Changing a nanobody at the surface of a ferredoxin

The surface this nanobody covered was a patchwork of strands, loops and short helices, with acidic side chains scattered around proline and valine. It belonged to the ferredoxin subunit of a non-heme iron oxygenase from Pseudomonadota. All structures and binding effects here were computed, not measured.

Target sequence: MADWVDLIAKSDLEPEDVTPVEHGGRRLAVYDAPDGVYVTLATCTHGGADLTDGYFDGHLIECPLHQGCFDIRDGKPLGAPVTRPLKTFEARVVDGRVQVRL

Starting nanobody: QVQLVESGGGLVQAEGSLRLSCLVSGDTSGVHSMGWYRQAPGKQREFVARIKKYGRISYADSVRGRFTISKDNSKKTLYLQMGSLQPEDTAVYYCRLTTWYGYWGQGTQVTVSS

Modelled complex:
Amino acid sequence: MADWVDLIAKSDLEPEDVTPVEHGGRRLAVYDAPDGVYVTLATCTHGGADLTDGYFDGHLIECPLHQGCFDIRDGKPLGAPVTRPLKTFEARVVDGRVQVRL
Amino acid sequence: QVQLVESGGGLVQAEGSLRLSCLVSGDTSGVHSMGWYRQAPGKQREFVARIKKYGRISYADSVRGRFTISKDNSKKTLYLQMGSLQPEDTAVYYCRLTTWYGYWGQGTQVTVSS
């Protein structure tokens, strides 16, 4: 089992939104979705925009630059202009803390 | 390098109003959102309201319709107008800048008496 890394208190997340978190030189996007937390890299695979500045709703994250969309659960691109999936990470909440397997 | 100073808290009767201010100093490039959180004694800090970098505003359900968040970029000040206050709104209110690292103010006490 890969080690769980502690990221941020659940209560410090922007609720029902995406929160930027830096860890170990990686910029991560932490999503407070209806069914739990999700974590992806924060950089859009098209053009390199910061997804934490984008529009988040449900399980969809929309890139702020060219409006490409991804499903945060598996990183799947949901149509043009994005074609490459986001890197996703396993995430959980334990004792009020968001943890991730990097 | 970034400092947040909250003000405007105090004691107020139920159904009253207060306006909180948060003066921001330092380099604010890279801020994703500005917002207010609160913490009552013995409870976890909870979200109240935020303005995203591009203008989108969100409120906690418990304050929607009673509180209004706003900002004045020329004064580098974030505001929270609180109306129809109730005893359960009693808490320390914190200003937050959401960045990759996050910044918090020291807090301002709001006490609502019945």
């Amino acid at each position: 089992m890969a080690d769980w890394v502690d990221l941020i208190a659940k209560s410090d997340l922007e609720p029902e939104d995406v929160t930027p978190v830096e860890h170990g030189g990686r910029r991560l996007a932490v999503y407070d979705a209806p069914d739990g937390v999700y974590v992806t890299l924060a950089t859009c695979t098209h053009g390199g925009a910061d997804l934490t500045d984008g529009y988040f709703d449900g399980h969809l994250i929309e890139c702020p630059l060219h409006q490409g969309c991804f499903d945060i659960r598996d990183g799947k691109p949901l149509g043009a202009p994005v074609t490459r999936p986001l890197k996703t990470f396993e995430a959980r909440v334990v004792d009020g803390r968001v943890q991730v397997r990097l | 390098q970034v400092q947040l100073v909250e003000s405007g808290g105090g004691l107020v009767q139920a159904e009253g109003s207060l306006r909180l201010s948060c003066l921001v100093s330092g380099d604010t490039s890279g801020v994703h959102s500005m917002g207010w959180y609160r913490q009552a004694p013995g409870k976890q800090r909870e979200f109240v309201a935020r303005i995203k970098k591009y203008g989108r505003i969100s409120y906690a359900d418990s304050v929607r319709g009673r509180f209004t968040i706003s900002k004045d970029n020329s004064k580098k000040t974030l505001y929270l107008q609180m109306g129809s206050l109730q005893p359960e709104d009693t808490a320390v209110y914190y200003c937050r800048l959401t960045t990759w690292y996050g910044y918090w103010g020291q807090g301002t006490q709001v006490t609502v008496s019945s």

Numbering ran sequentially along each chain, without an antibody scheme. Each step changed the working design, the best so far, within the binding loops CDR1, CDR2 and CDR3. Only improvements were carried forward.

1. With S to F at position 33, R to H at 96 and T to N at 99, predicted binding fell sharply. Binder S33 had hydrogen-bonded to target E14, and binder R96 to the backbone of target D12. No reliable complex emerged, and no single change could be blamed.

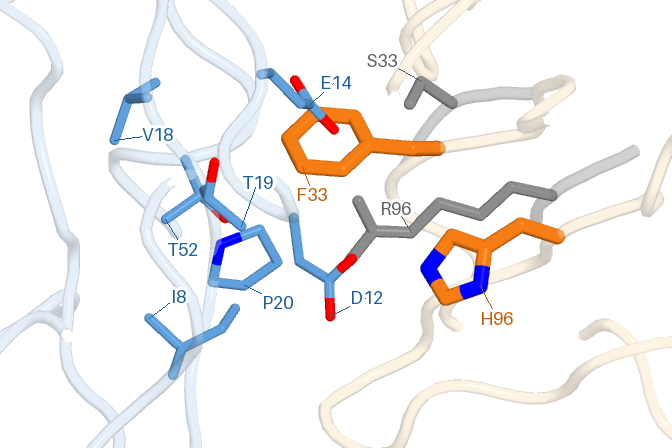
S to F at 33 and R to H at 96 near target D12 and E14, with old side chains gray, new ones orange and target residues blue. In every panel, a dashed line is a polar contact in that particular model; the description keeps to bonds found in a majority of the models.

2. The computed call for S to N at position 33 and R to Q at 50 was a large loss. Binder R50 had formed salt bridges with target E14 and D17, which neutral glutamine cannot do. That may partly explain why the nanobody found no convincing placement.

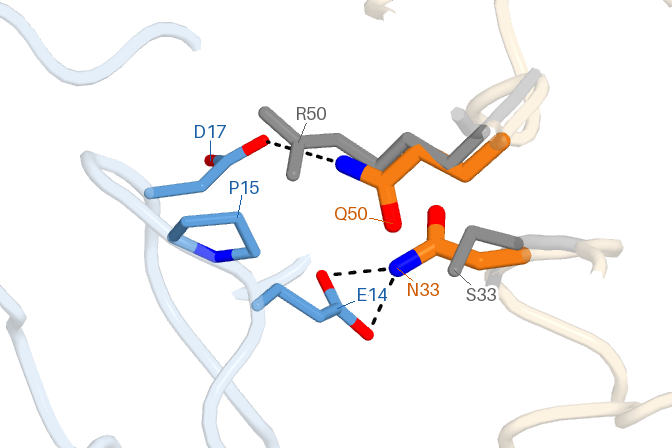
R to Q at 50 and S to N at 33, with target E14, P15 and D17.

3. K to W at position 52: a far worse predicted binder. Lysine had paired with target E14 and D17, and without it the binding mode was uncertain. A bulky, uncharged ring probably suited those acids poorly.

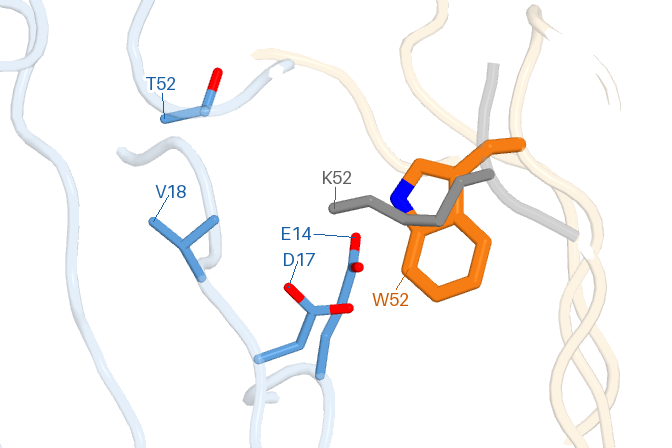
K to W at 52, with target E14 and D17.

4. What happened with S to R at position 33, Y to F at 54 and R to P at 56 was that modelled binding went down. Binder R33 gained a salt bridge to target E14, but proline gave up the one to target D17, and binder H32 lost its hydrogen bonds. Position 54 still only grazed target D53. The losses apparently outweighed the gains.

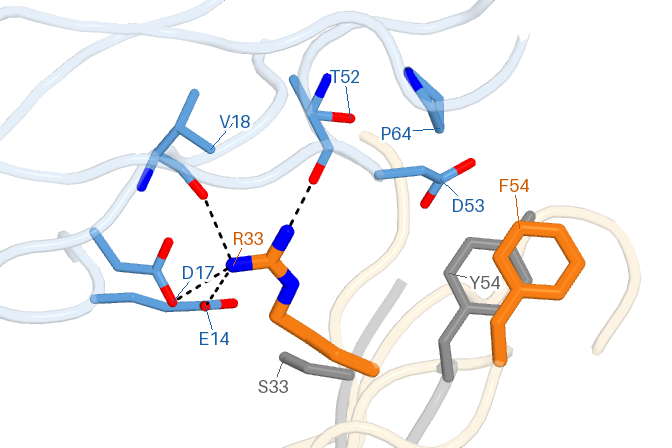
S to R at 33 and Y to F at 54, with target E14 and D53.

5. The prediction for R to Y at position 96 and Y to L at 101 was a heavy loss. Arginine had bonded to the target's D12 backbone, and the original tyrosine had rested against target E22. No dependable structure remained to show which mattered more.

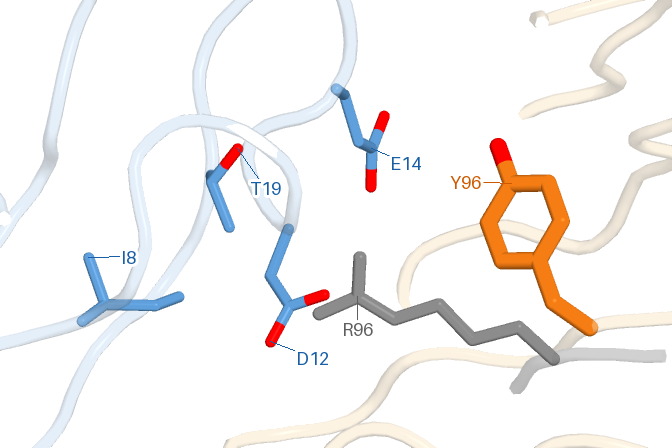
R to Y at 96, with target D12 and E14.

6. S to N at position 33, R to K at 50 and K to T at 52: a much weaker binder in the model. All the original residues had engaged target E14, and the variant had no settled position. Keeping a positive charge at 50 was not enough in this combination.

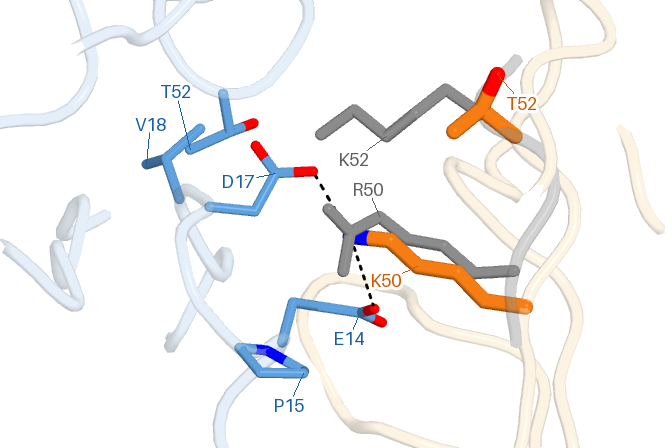
R to K at 50 and K to T at 52, with target E14 and D17.

7. With W to Y at position 100, predicted binding roughly stayed put. Like tryptophan, tyrosine lay against target P20, V21, R27, A42 and D50, and it added a hydrogen bond to that aspartate while binder H32 lost its own. Either large aromatic ring seemed to fit. The working design kept tryptophan.

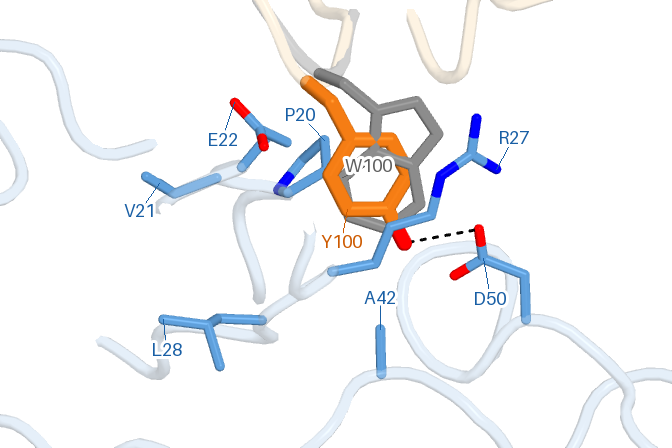
W to Y at 100, with target P20, V21, R27 and D50.

8. The computed call for S to G at position 33 was a loss. Serine had hydrogen-bonded to target E14, whereas glycine made no lasting contact. The missing hydroxyl was a likely cause, though glycine may also have loosened the backbone.

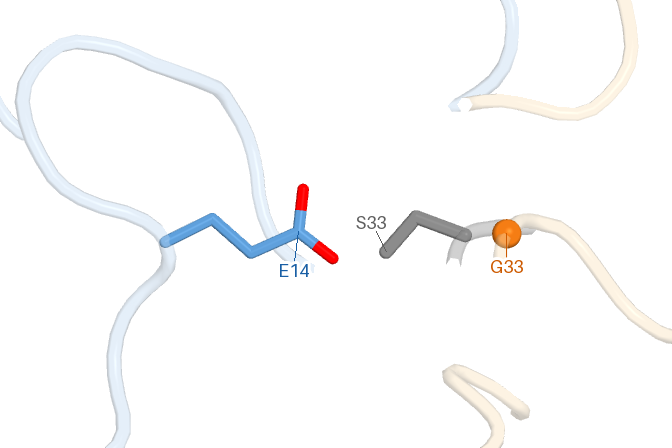
S to G at 33, with target E14.

9. H to S at position 32: a better predicted binder. Histidine had pressed against target P20, T52 and D53 and hydrogen-bonded to target D50 and T52, while serine only brushed that surface. Elsewhere, binder K52 gained packing against target D17 and binder Y54 against target P64, though some contacts with target E22 and D12 disappeared. The smaller residue perhaps let the loops settle more comfortably. It joined the working design.

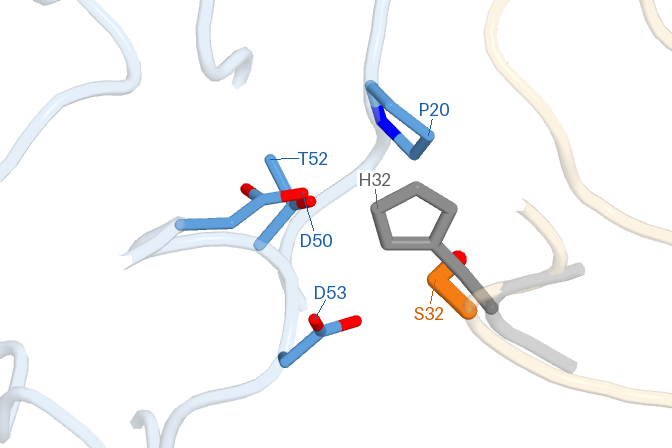
H to S at 32, with target P20, D50, T52 and D53.

10. With R to K at position 50 and W to H at 100, expected binding dropped steeply. Arginine had held target E14, D17 and the P15 backbone, and tryptophan had covered the patch around target V21. Both replacements were smaller and may have fallen short, but no trustworthy complex was available to check.

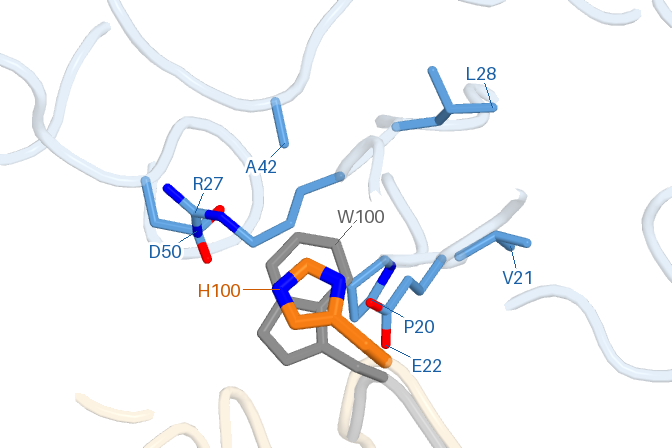
W to H at 100, with target P20, V21 and R27.

11. The modelled verdict on T to L at position 99 was a loss. Both residues merely skimmed target P20, so the contacts did not explain it.

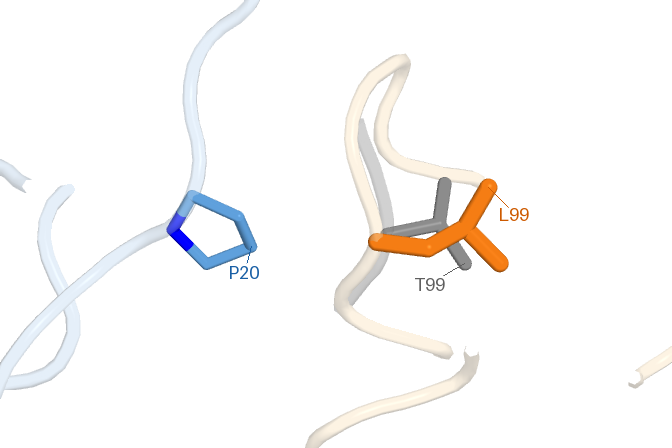
T to L at 99, with target P20.

12. R to Q at position 96: a far poorer binder by prediction. This change alone left no credible docking arrangement. Arginine had hydrogen-bonded to the target's D12 backbone, and since glutamine can also donate hydrogen bonds, reach or positive charge probably mattered.

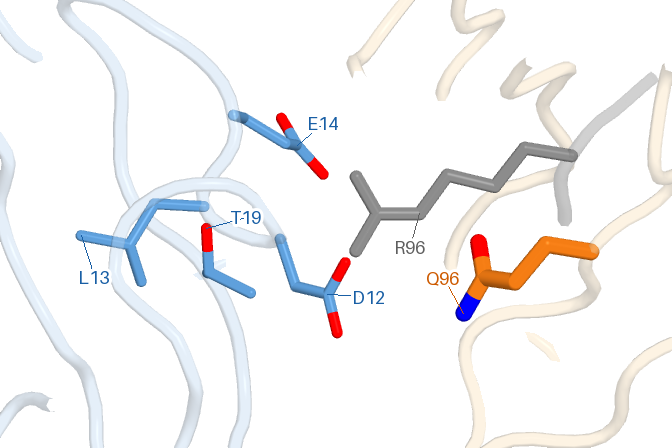
R to Q at 96, with target D12, L13 and E14.

13. What happened with G to S at position 30 and G to Q at 102 was that predicted binding went up. Neither glycine had made steady contact, nor did the new serine, but glutamine settled against target I8. Binder W100 and Y101 also gained hydrogen bonds to target E22. The added contact or stiffer loops could have helped, and both changes were kept without being tested separately.

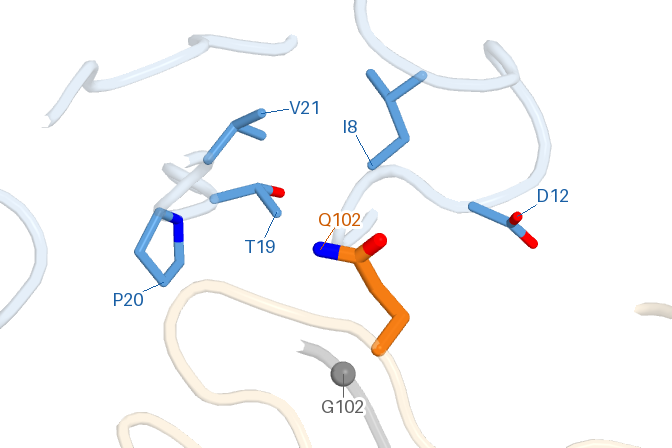
G to Q at 102, with target I8, T19 and P20.

14. The computed call for S to T at position 33, R to D at 96 and Y to R at 101 was a large loss. The old residues had engaged target D12, E14 and E22, with binder R96 by now salt-bridged to target E14. Aspartate there would probably be repelled, although the variant could not be placed with confidence.

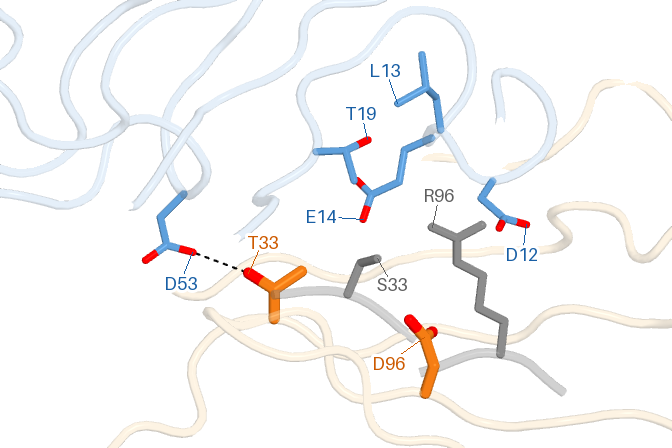
R to D at 96 and S to T at 33, with target D12 and E14.

15. S to D at position 32: a worse binder in the model. Aspartate kept serine's contact with target P20 and hydrogen-bonded to target T52, but brought negative charge near target E14 and D53. Binder K52 and R96 lost salt bridges, suggesting that the charge disturbed neighbouring pairs.

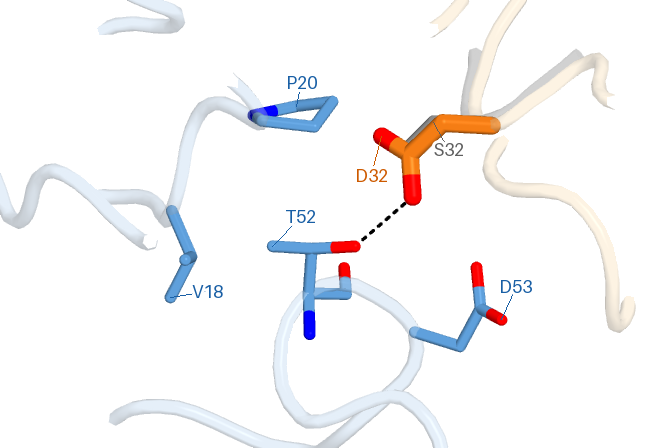
S to D at 32, with target P20, T52 and D53.

16. With K to R at position 53, Y to L at 54 and I to T at 57, predicted binding rose. Arginine preserved the salt bridge to target D53, leucine leaned on that residue as tyrosine had, and position 57 still made no steady contact. Such similar contacts left the gain unexplained. All three changes entered the working design.

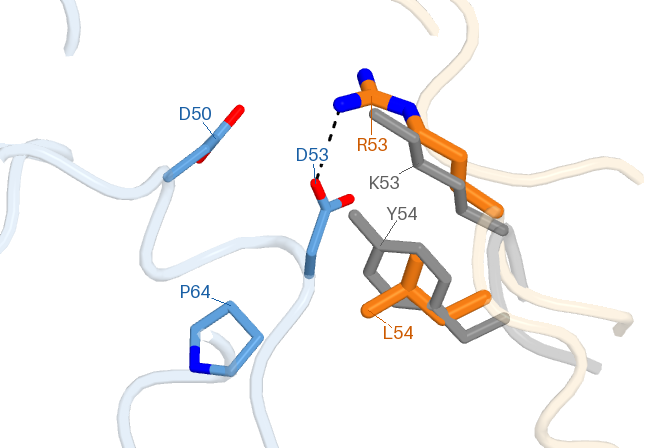
K to R at 53 and Y to L at 54, with target D53 and P64.

17. The computed call for L to Y at position 54 was essentially no change. Both residues rested against target D53. This reversal suggested that the previous gain came from position 53, 57 or both. Leucine stayed.

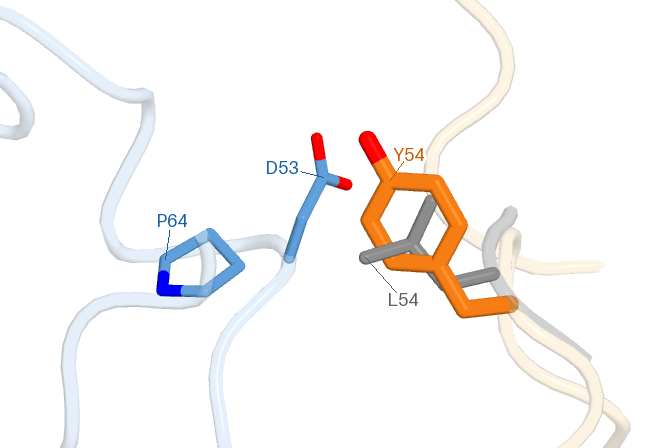
L to Y at 54, with target D53 and P64.

18. K to E at position 52: a much worse predicted binder. Lysine had paired with target D17 and hydrogen-bonded to the target backbone at V18 and T52. Glutamate lost those bonds and probably repelled the aspartate, while binder R53 and L54 stopped packing against target D53.

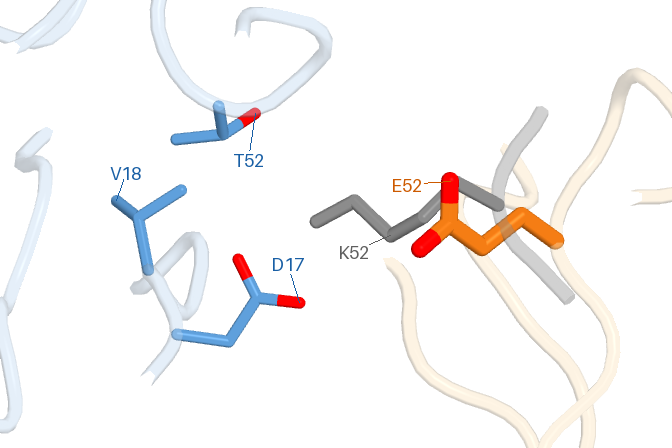
K to E at 52, with target D17, V18 and T52.

19. With R to I at position 56 and S to R at 58, modelled binding fell a long way. Binder R58 made a salt bridge to target E16 where serine had made no steady contact. However, isoleucine lost the hydrogen bond to the target's G54 backbone, and bonds to target V18 and E22 vanished elsewhere. The new charge pair apparently could not compensate.

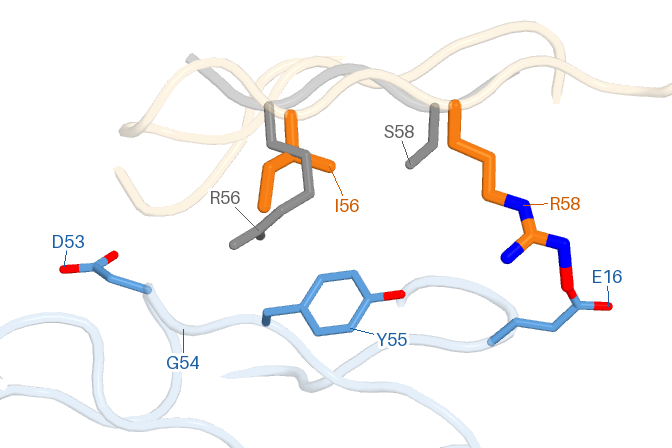
R to I at 56 and S to R at 58, with target E16, G54 and Y55.

The best design came from step 16 and was predicted to bind far better than the start. It carried G to S at 30, H to S at 32, K to R at 53, Y to L at 54, I to T at 57 and G to Q at 102.

Final nanobody: QVQLVESGGGLVQAEGSLRLSCLVSGDTSSVSSMGWYRQAPGKQREFVARIKRLGRTSYADSVRGRFTISKDNSKKTLYLQMGSLQPEDTAVYYCRLTTWYQYWGQGTQVTVSS

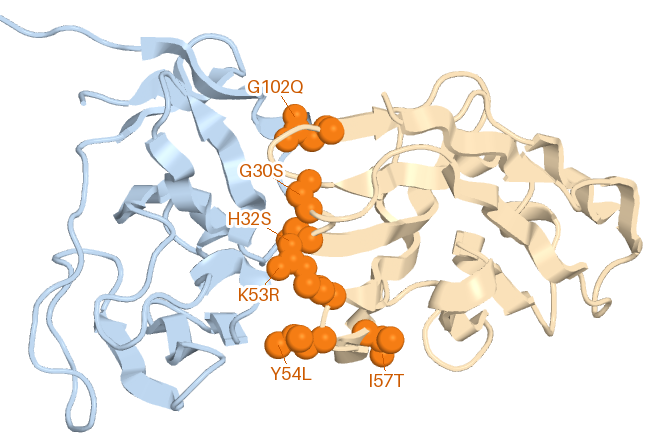
The final complex, with the target pale blue, the binder pale orange and side chains that differ from the start as orange spheres.

Against this target, the predictions favored long, positive side chains at binder positions 50, 52 and 96, facing target D12, E14 and D17. Arginines at binder 53 and 56 met target D53 and the G54 backbone, while the small hydroxyl-bearing S33 and T98 of the binder bonded to target E14. The predictions also favored a large aromatic at 100, either tryptophan or tyrosine, a small neutral serine at 32, and serine at 30 together with glutamine at 102. Position 54 accepted leucine or tyrosine. They argued against acids at 32 or 52, removing the charge at 52 or 96, glycine at 33, leucine at 99, and shifting the arginine from 56 to 58.